The starting design was a 66-residue, three-helix minibinder directed against a peptidase from the Parcubacteria group. Every structure and binding effect described here was predicted by computation, and none was measured.

Target sequence: MTKYVLHGGFTSPKNEWNRTFYEEIGRDVPDGGTVLLCYFASQDDDNSGRVEQDSANLREQSHGKKFNFLVATKEDFVAQLAQSDAVYFRGGSTEKLLTAFRSYPNLKSLLEGKTVAGSSAGAYMLSTFCAAHSTSEAREGLGILPLRLICHSESAELPPSVQSVAELQKLDKNLELVVLKDFAWKVLRI

Starting design: MLNLPAGPKTIEEARRILLSFVSESRRSPDFDLQAVIDEIRKQFDRYLPDSPAYRALQQEIFEELS

The binder's first helix lay against target S12, Q43, D44, D46 and R50, while its second reached target F10, P13 and E157. The third ran past target H133 and L158, anchored E64 at target S42, Q43 and R50, and led to the terminal S66 beside target F10. This design served as the first lead.

## Round 1: L19, E60, E63 and S66

L19F/E60M/E63M/S66I replaced two neighbours of target Q43 (L19 and E60), a glutamate against target H133 and L158, and the serine hydrogen-bonded to target S120 and H152. The predicted effect was strongly negative, and no reliable binding mode emerged. Losing polar side chains may have mattered, but the edits could not be judged separately.

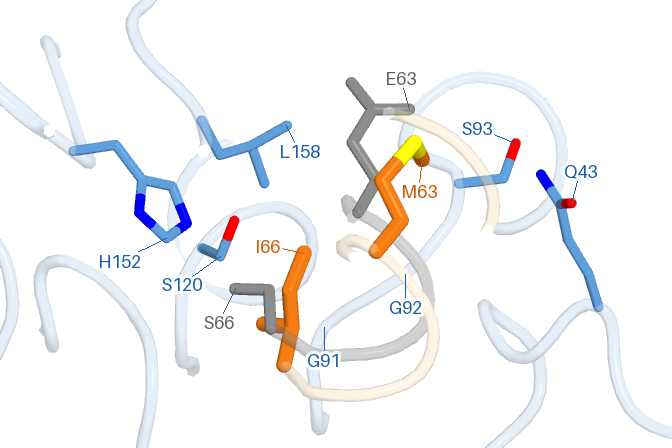
S66I and E63M are shown near target S120, H152 and L158, with old side chains gray, new ones orange and target residues blue. Only one of the repeated predictions is pictured each time, with dashes for its possible hydrogen bonds; the text goes by what most predictions agree on, which may be fewer bonds.

## Round 2: S23, R41, L65 and S66

In S23R/R41Y/L65F/S66V, the outgoing S23 had hydrogen-bonded to target D44, R41 had paired with target E157, and L65 and S66 had adjoined target F10. The variant was predicted to bind far more weakly and could not be placed with confidence. Tyrosine cannot keep the salt bridge, and branched valine may have crowded the terminal site.

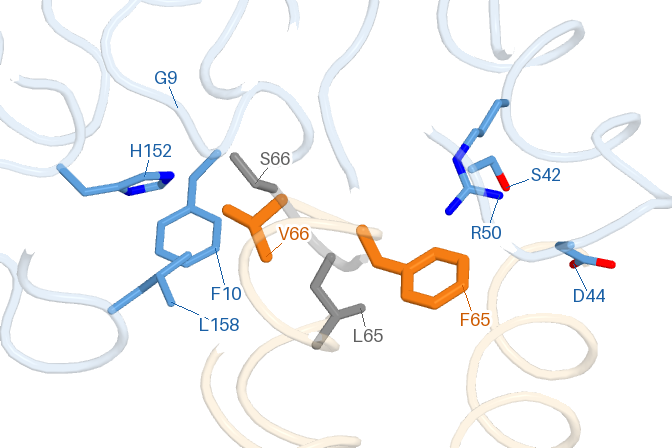
S66V and L65F are overlaid on the earlier pose near target F10, H152 and L158.

## Round 3: F31, L33, F62 and E63

F31I/L33E/F62A/E63G altered the contacts of F31 with target S12, L33 with target F10 and P13, and F62 and E63 with target L158. The combination was predicted to be severely damaging, leaving the pose uncertain. It probably stripped too much nonpolar contact while putting a charge against a hydrophobic patch.

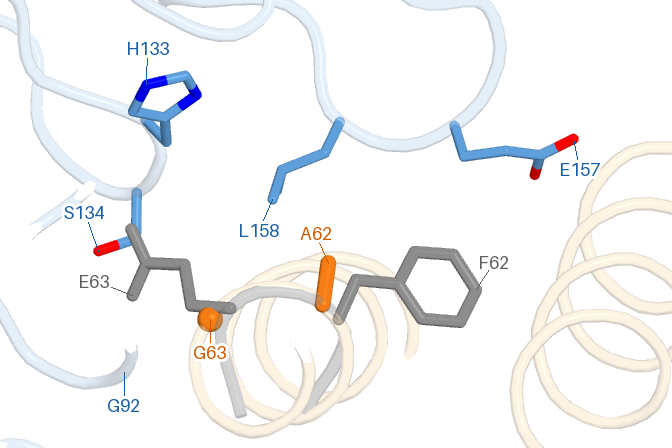
E63G and F62A are superimposed on the earlier pose beside target H133, E157 and L158.

## Round 4: L19, R41, E60 and F62

L19V/R41P/E60Q/F62I changed L19 and E60 at target Q43, along with R41 and F62 around target E157. Much weaker binding was predicted, with no dependable complex. Proline removed a salt bridge and may also have distorted the second helix.

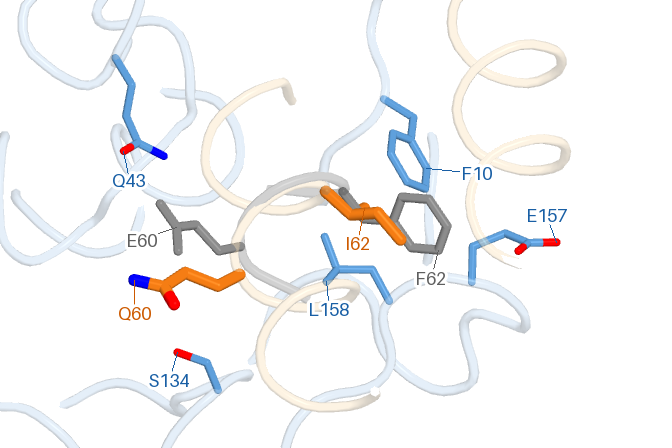
F62I and E60Q are laid onto the earlier pose near target Q43, E157 and L158.

## Round 5: F31, E63 and L65

Before F31H/E63T/L65I, F31 rested on target S12, E63 met target H133 and L158, and L65 grazed target F10. The predicted effect was sharply negative, and the binder's position was unresolved. Threonine and isoleucine branch close to the backbone, which may have suited the end of the third helix poorly.

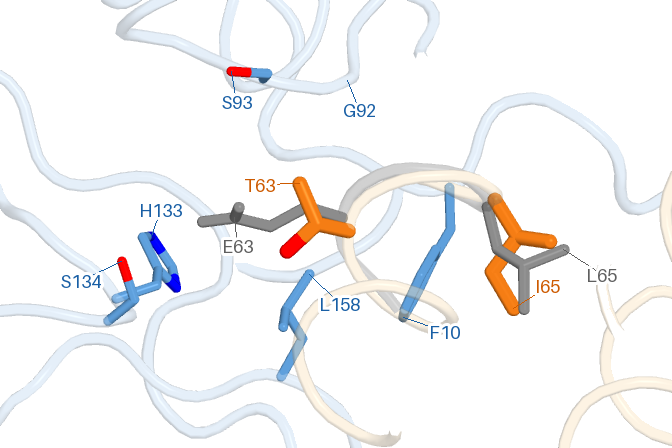
E63T and L65I appear with target F10, H133 and L158.

## Round 6: Q59, E60, F62 and E64

Q59M/E60Q/F62I/E64K reworked the third helix. Q59 had hydrogen-bonded to the backbone of target H133 and P159, E60 had engaged target Q43, F62 had covered target L158, and E64 had paired with target R50. These edits were predicted to be highly damaging, and no trustworthy pose remained. Placing lysine opposite that arginine was a plausible cause.

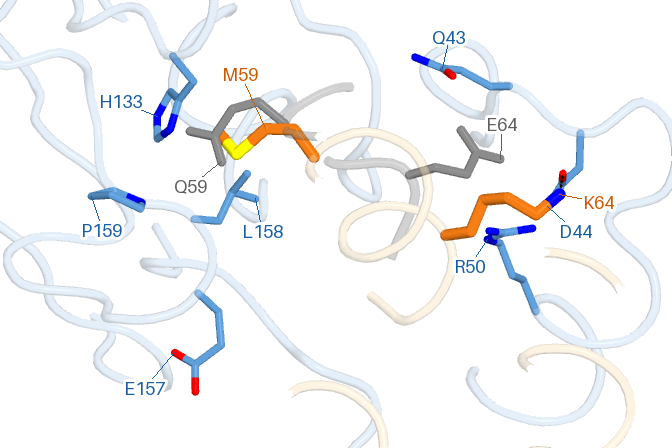
E64K and Q59M are drawn with target Q43, R50, H133 and P159.

## Round 7: F31

F31R exchanged the loop phenylalanine that lay against target S12. Alone, it was predicted to make binding much weaker, with no convincing placement. The loop probably needed a ring or an uncharged side chain here, although one modest contact hardly explained so large a loss.

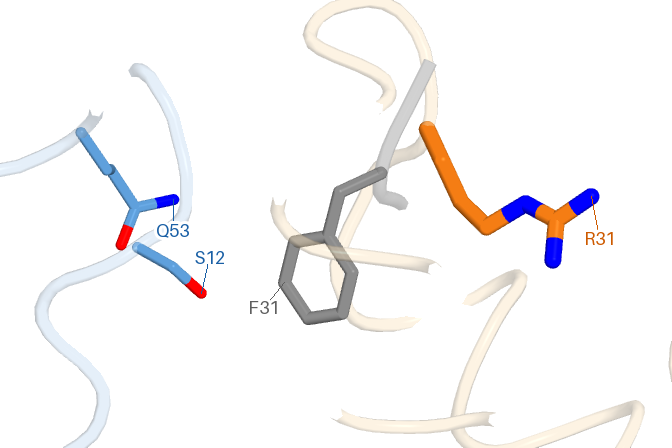
F31R is shown beside target S12 and Q53.

## Round 8: S23, F31 and F44

S23R/F31Y/F44M replaced the serine bonded to target D44, the ring at target S12 and a second-helix residue with no persistent target contact. The predicted effect was positive, and the variant became the current lead.

R23 formed a salt bridge with target D44 and reached target D46, while Y31 only brushed the target and M44 stayed clear. Binder Q34 gained a hydrogen bond to target E157, though R26 and Q59 lost bonds. Matching arginine to an acidic loop likely helped, but S23R was not isolated and had not rescued round 2.

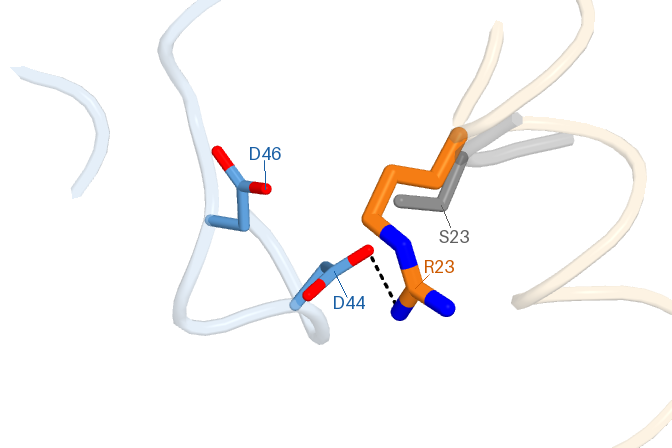
S23R is pictured with target D44 and D46.

## Round 9: R23, E63 and E64

R23F/E63Q/E64Y substituted the partners of target D44, L158 and R50, respectively. The variant was predicted to bind far more weakly than the current lead and found no credible pose. Neither aromatic ring could replace the salt bridge it displaced, which probably contributed.

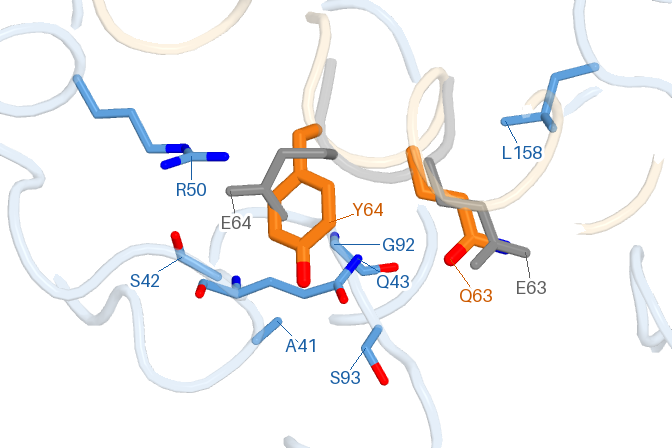
E64Y and E63Q are overlaid on the earlier pose near target S42, Q43, R50 and L158.

## Round 10: Q59

Q59V shortened a glutamine that, in the current lead, leaned on target L158 without its original hydrogen bonds. The edit was predicted to be advantageous and was carried forward. V59 sat against target H133 and S134, suggesting that a compact nonpolar group fitted there better than an unpaired amide.

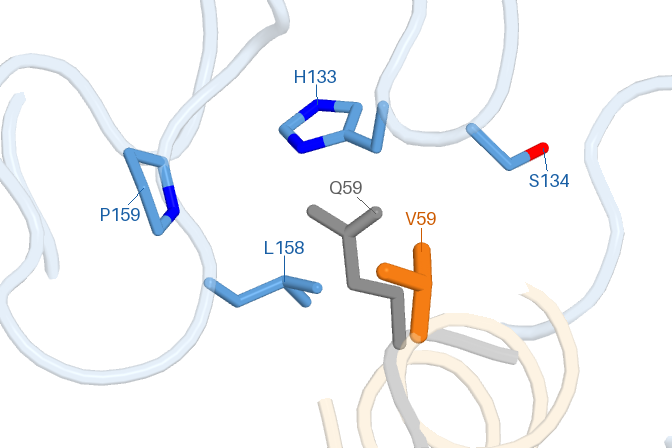
Q59V is shown among target H133, S134, L158 and P159.

## Round 11: L33, Q34 and F62

L33R/Q34E/F62E introduced charges where L33 met target F10 and P13, Q34 bonded to target E157, and F62 touched target L158. The predicted effect was heavily negative, with no well-defined complex. Hydrophobic contacts were presumably lost, and target E157 may have repelled the new glutamates.

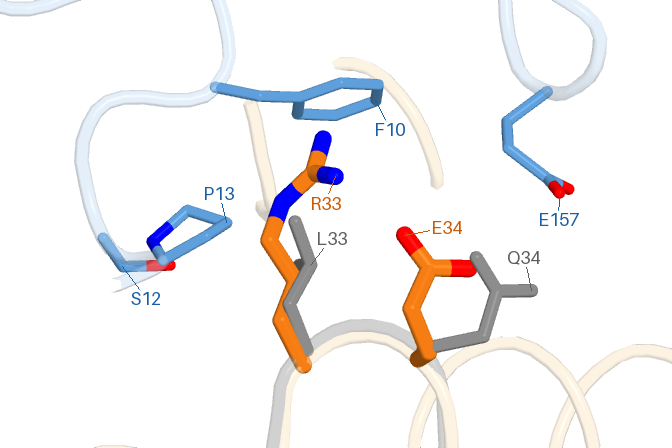
L33R and Q34E are placed on the earlier pose with target F10, P13 and E157.

## Round 12: V59

V59I added a carbon to the side chain facing target H133 and S134. It was predicted to be tolerated, with essentially no change, so valine stayed. Isoleucine touched the same residues, implying that the site had room for the extra bulk but gained nothing from it.

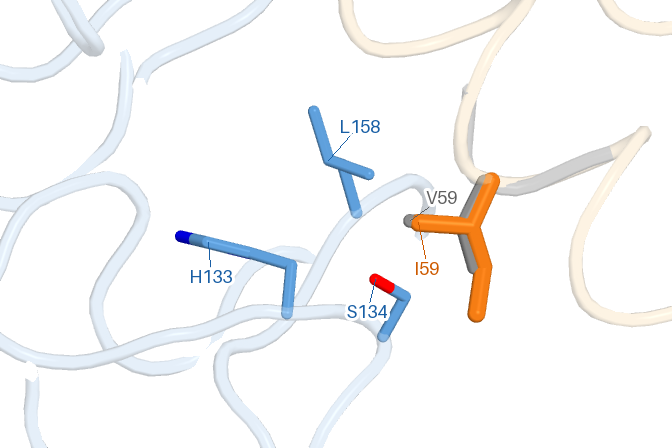
V59I appears next to target H133, S134 and L158.

## Round 13: R26, E63, E64 and L65

R26N/E63I/E64T/L65M changed R26, which lay along target G49, R50 and Q53, and the third-helix residues meeting target L158, R50 and F10. Far weaker binding was predicted, and the pose was unreliable. Threonine, short and neutral, probably could not sustain the polar network of E64.

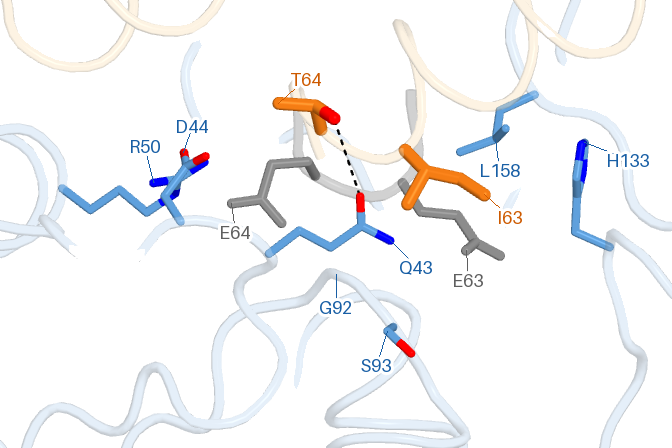
E64T and E63I are drawn near target Q43, R50 and L158.

## Round 14: R26, R27, Q34 and E63

R26S/R27Y/Q34R/E63D replaced R26 beside target R50, R27 paired with target D46, Q34 bonded to target E157, and E63 against target L158. The set was predicted to be very damaging.

S26 retained contact with target G49, Y27 hydrogen-bonded to target D46 and S48, and D63 shifted to target G92. R34 made no lasting contact, and binder R41 lost its salt bridge to target E157. The new bonds apparently did not make up for the lost charge pairs.

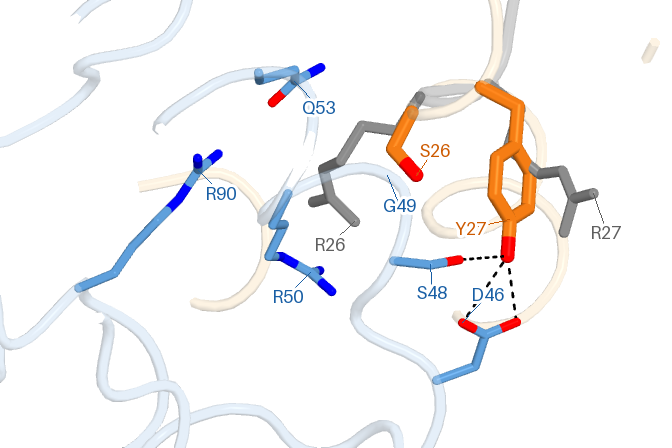
R26S and R27Y are shown with target D46, S48, G49, R50 and Q53.

## Round 15: R26, E63 and E64

R26L/E63H/E64W removed the arginine alongside target R50, the glutamate at target L158 and the glutamate bridging target S42, Q43 and R50. Its predicted effect was strongly negative, and no confident placement resulted. Tryptophan may have been too bulky for the polar site of E64, and it lacked the matching charge.

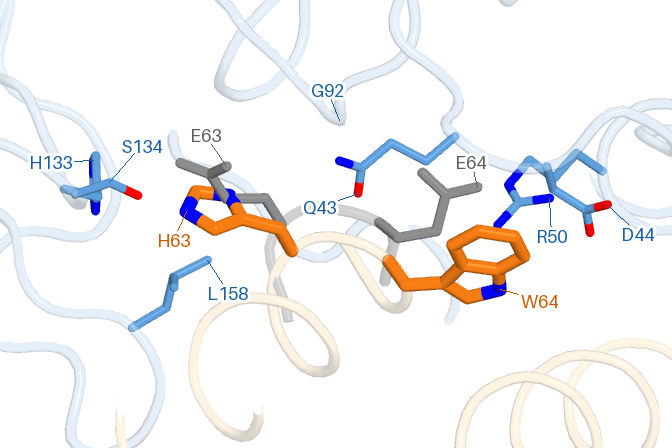
E64W and E63H are pictured near target Q43, R50, H133 and L158.

## Round 16: I11, R26, I37 and S66

I11V/R26F/I37F/S66A changed I11, away from the interface; R26, near the like charges of target R50 and R90; I37, against target E157; and S66, bonded to target F10, T11 and S120. The variant was predicted to bind more tightly and took over as the current lead.

V11 remained off the target, F26 lay against target G49 and R50, and F37 reached target F10 as well as E157. A66 kept the backbone bond to target F10 but lost the others, and binder R27 now paired with target E52. Added aromatic contact and reduced repulsion may have combined, since removing R26 had not sufficed in earlier variants.

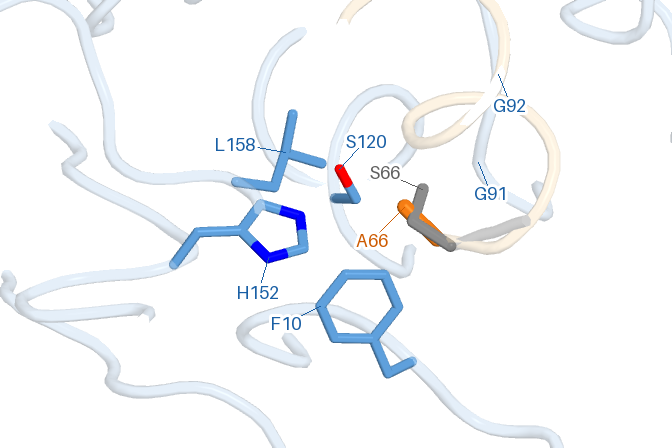
S66A is shown with target F10, S120 and H152.

## Round 17: R27, F37 and E60

R27K/F37Y/E60K altered R27, bonded to target S48 and E52; F37, against target F10 and E157; and E60, bonded to target Q43. Binding was predicted to be much weaker, and the current lead was kept.

K27 scarcely reached the target, Y37 left target F10 and bonded to the backbone of target A156, and K60 made only a backbone bond to target Q43. Binder Q34 and R41 released target E157, and F62 lost target L158. These scattered losses suggested a loosening of the whole interface.

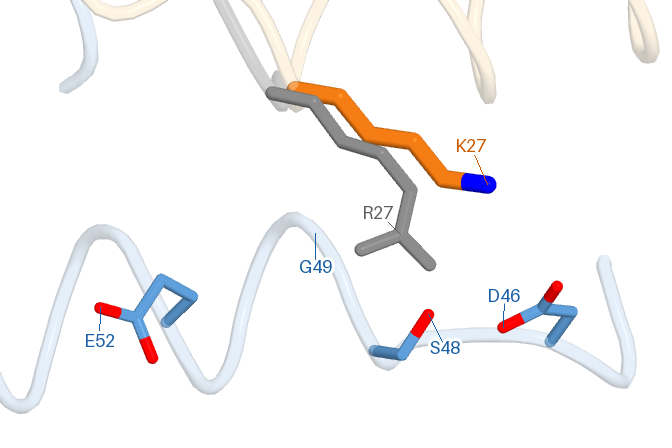
R27K is drawn beside target D46, S48, G49 and E52.

## The resulting design

The best design was that of round 16, carrying I11V/S23R/R26F/F31Y/I37F/F44M/Q59V/S66A. It was predicted to bind far more tightly than the start, with a confidently modelled interface.

Final design: MLNLPAGPKTVEEARRILLSFVRESFRSPDYDLQAVFDEIRKQMDRYLPDSPAYRALQVEIFEELA

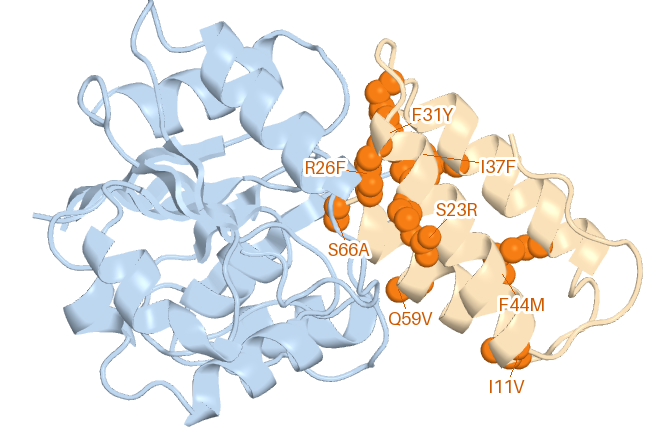
The final complex shows the target in pale blue, the binder in pale orange and side chains differing from the start as orange spheres.

## What the predictions favored

The predictions favored complementary charges at the target's polar sites: binder R23 at target D44, R27 at target E52, R41 (supported by Q34) at target E157, and E64 at target R50. Binder E60 supplied a hydrogen bond to target Q43. Nonpolar contact came from binder L33, F37 and L65 around target F10, F62 at target L158, and F26 over target G49 and R50. Binder position 59 suited valine or isoleucine, position 31 an aromatic ring, and position 66 a small residue whose backbone could bond to target F10.

The changes to avoid were arginine at binder position 31, charges at 33 or 62, branched residues at 66, and replacement of E63 or E64. Only the preferences at 31 and 59 were tested by single edits, so the rest remained inferences from edits made together.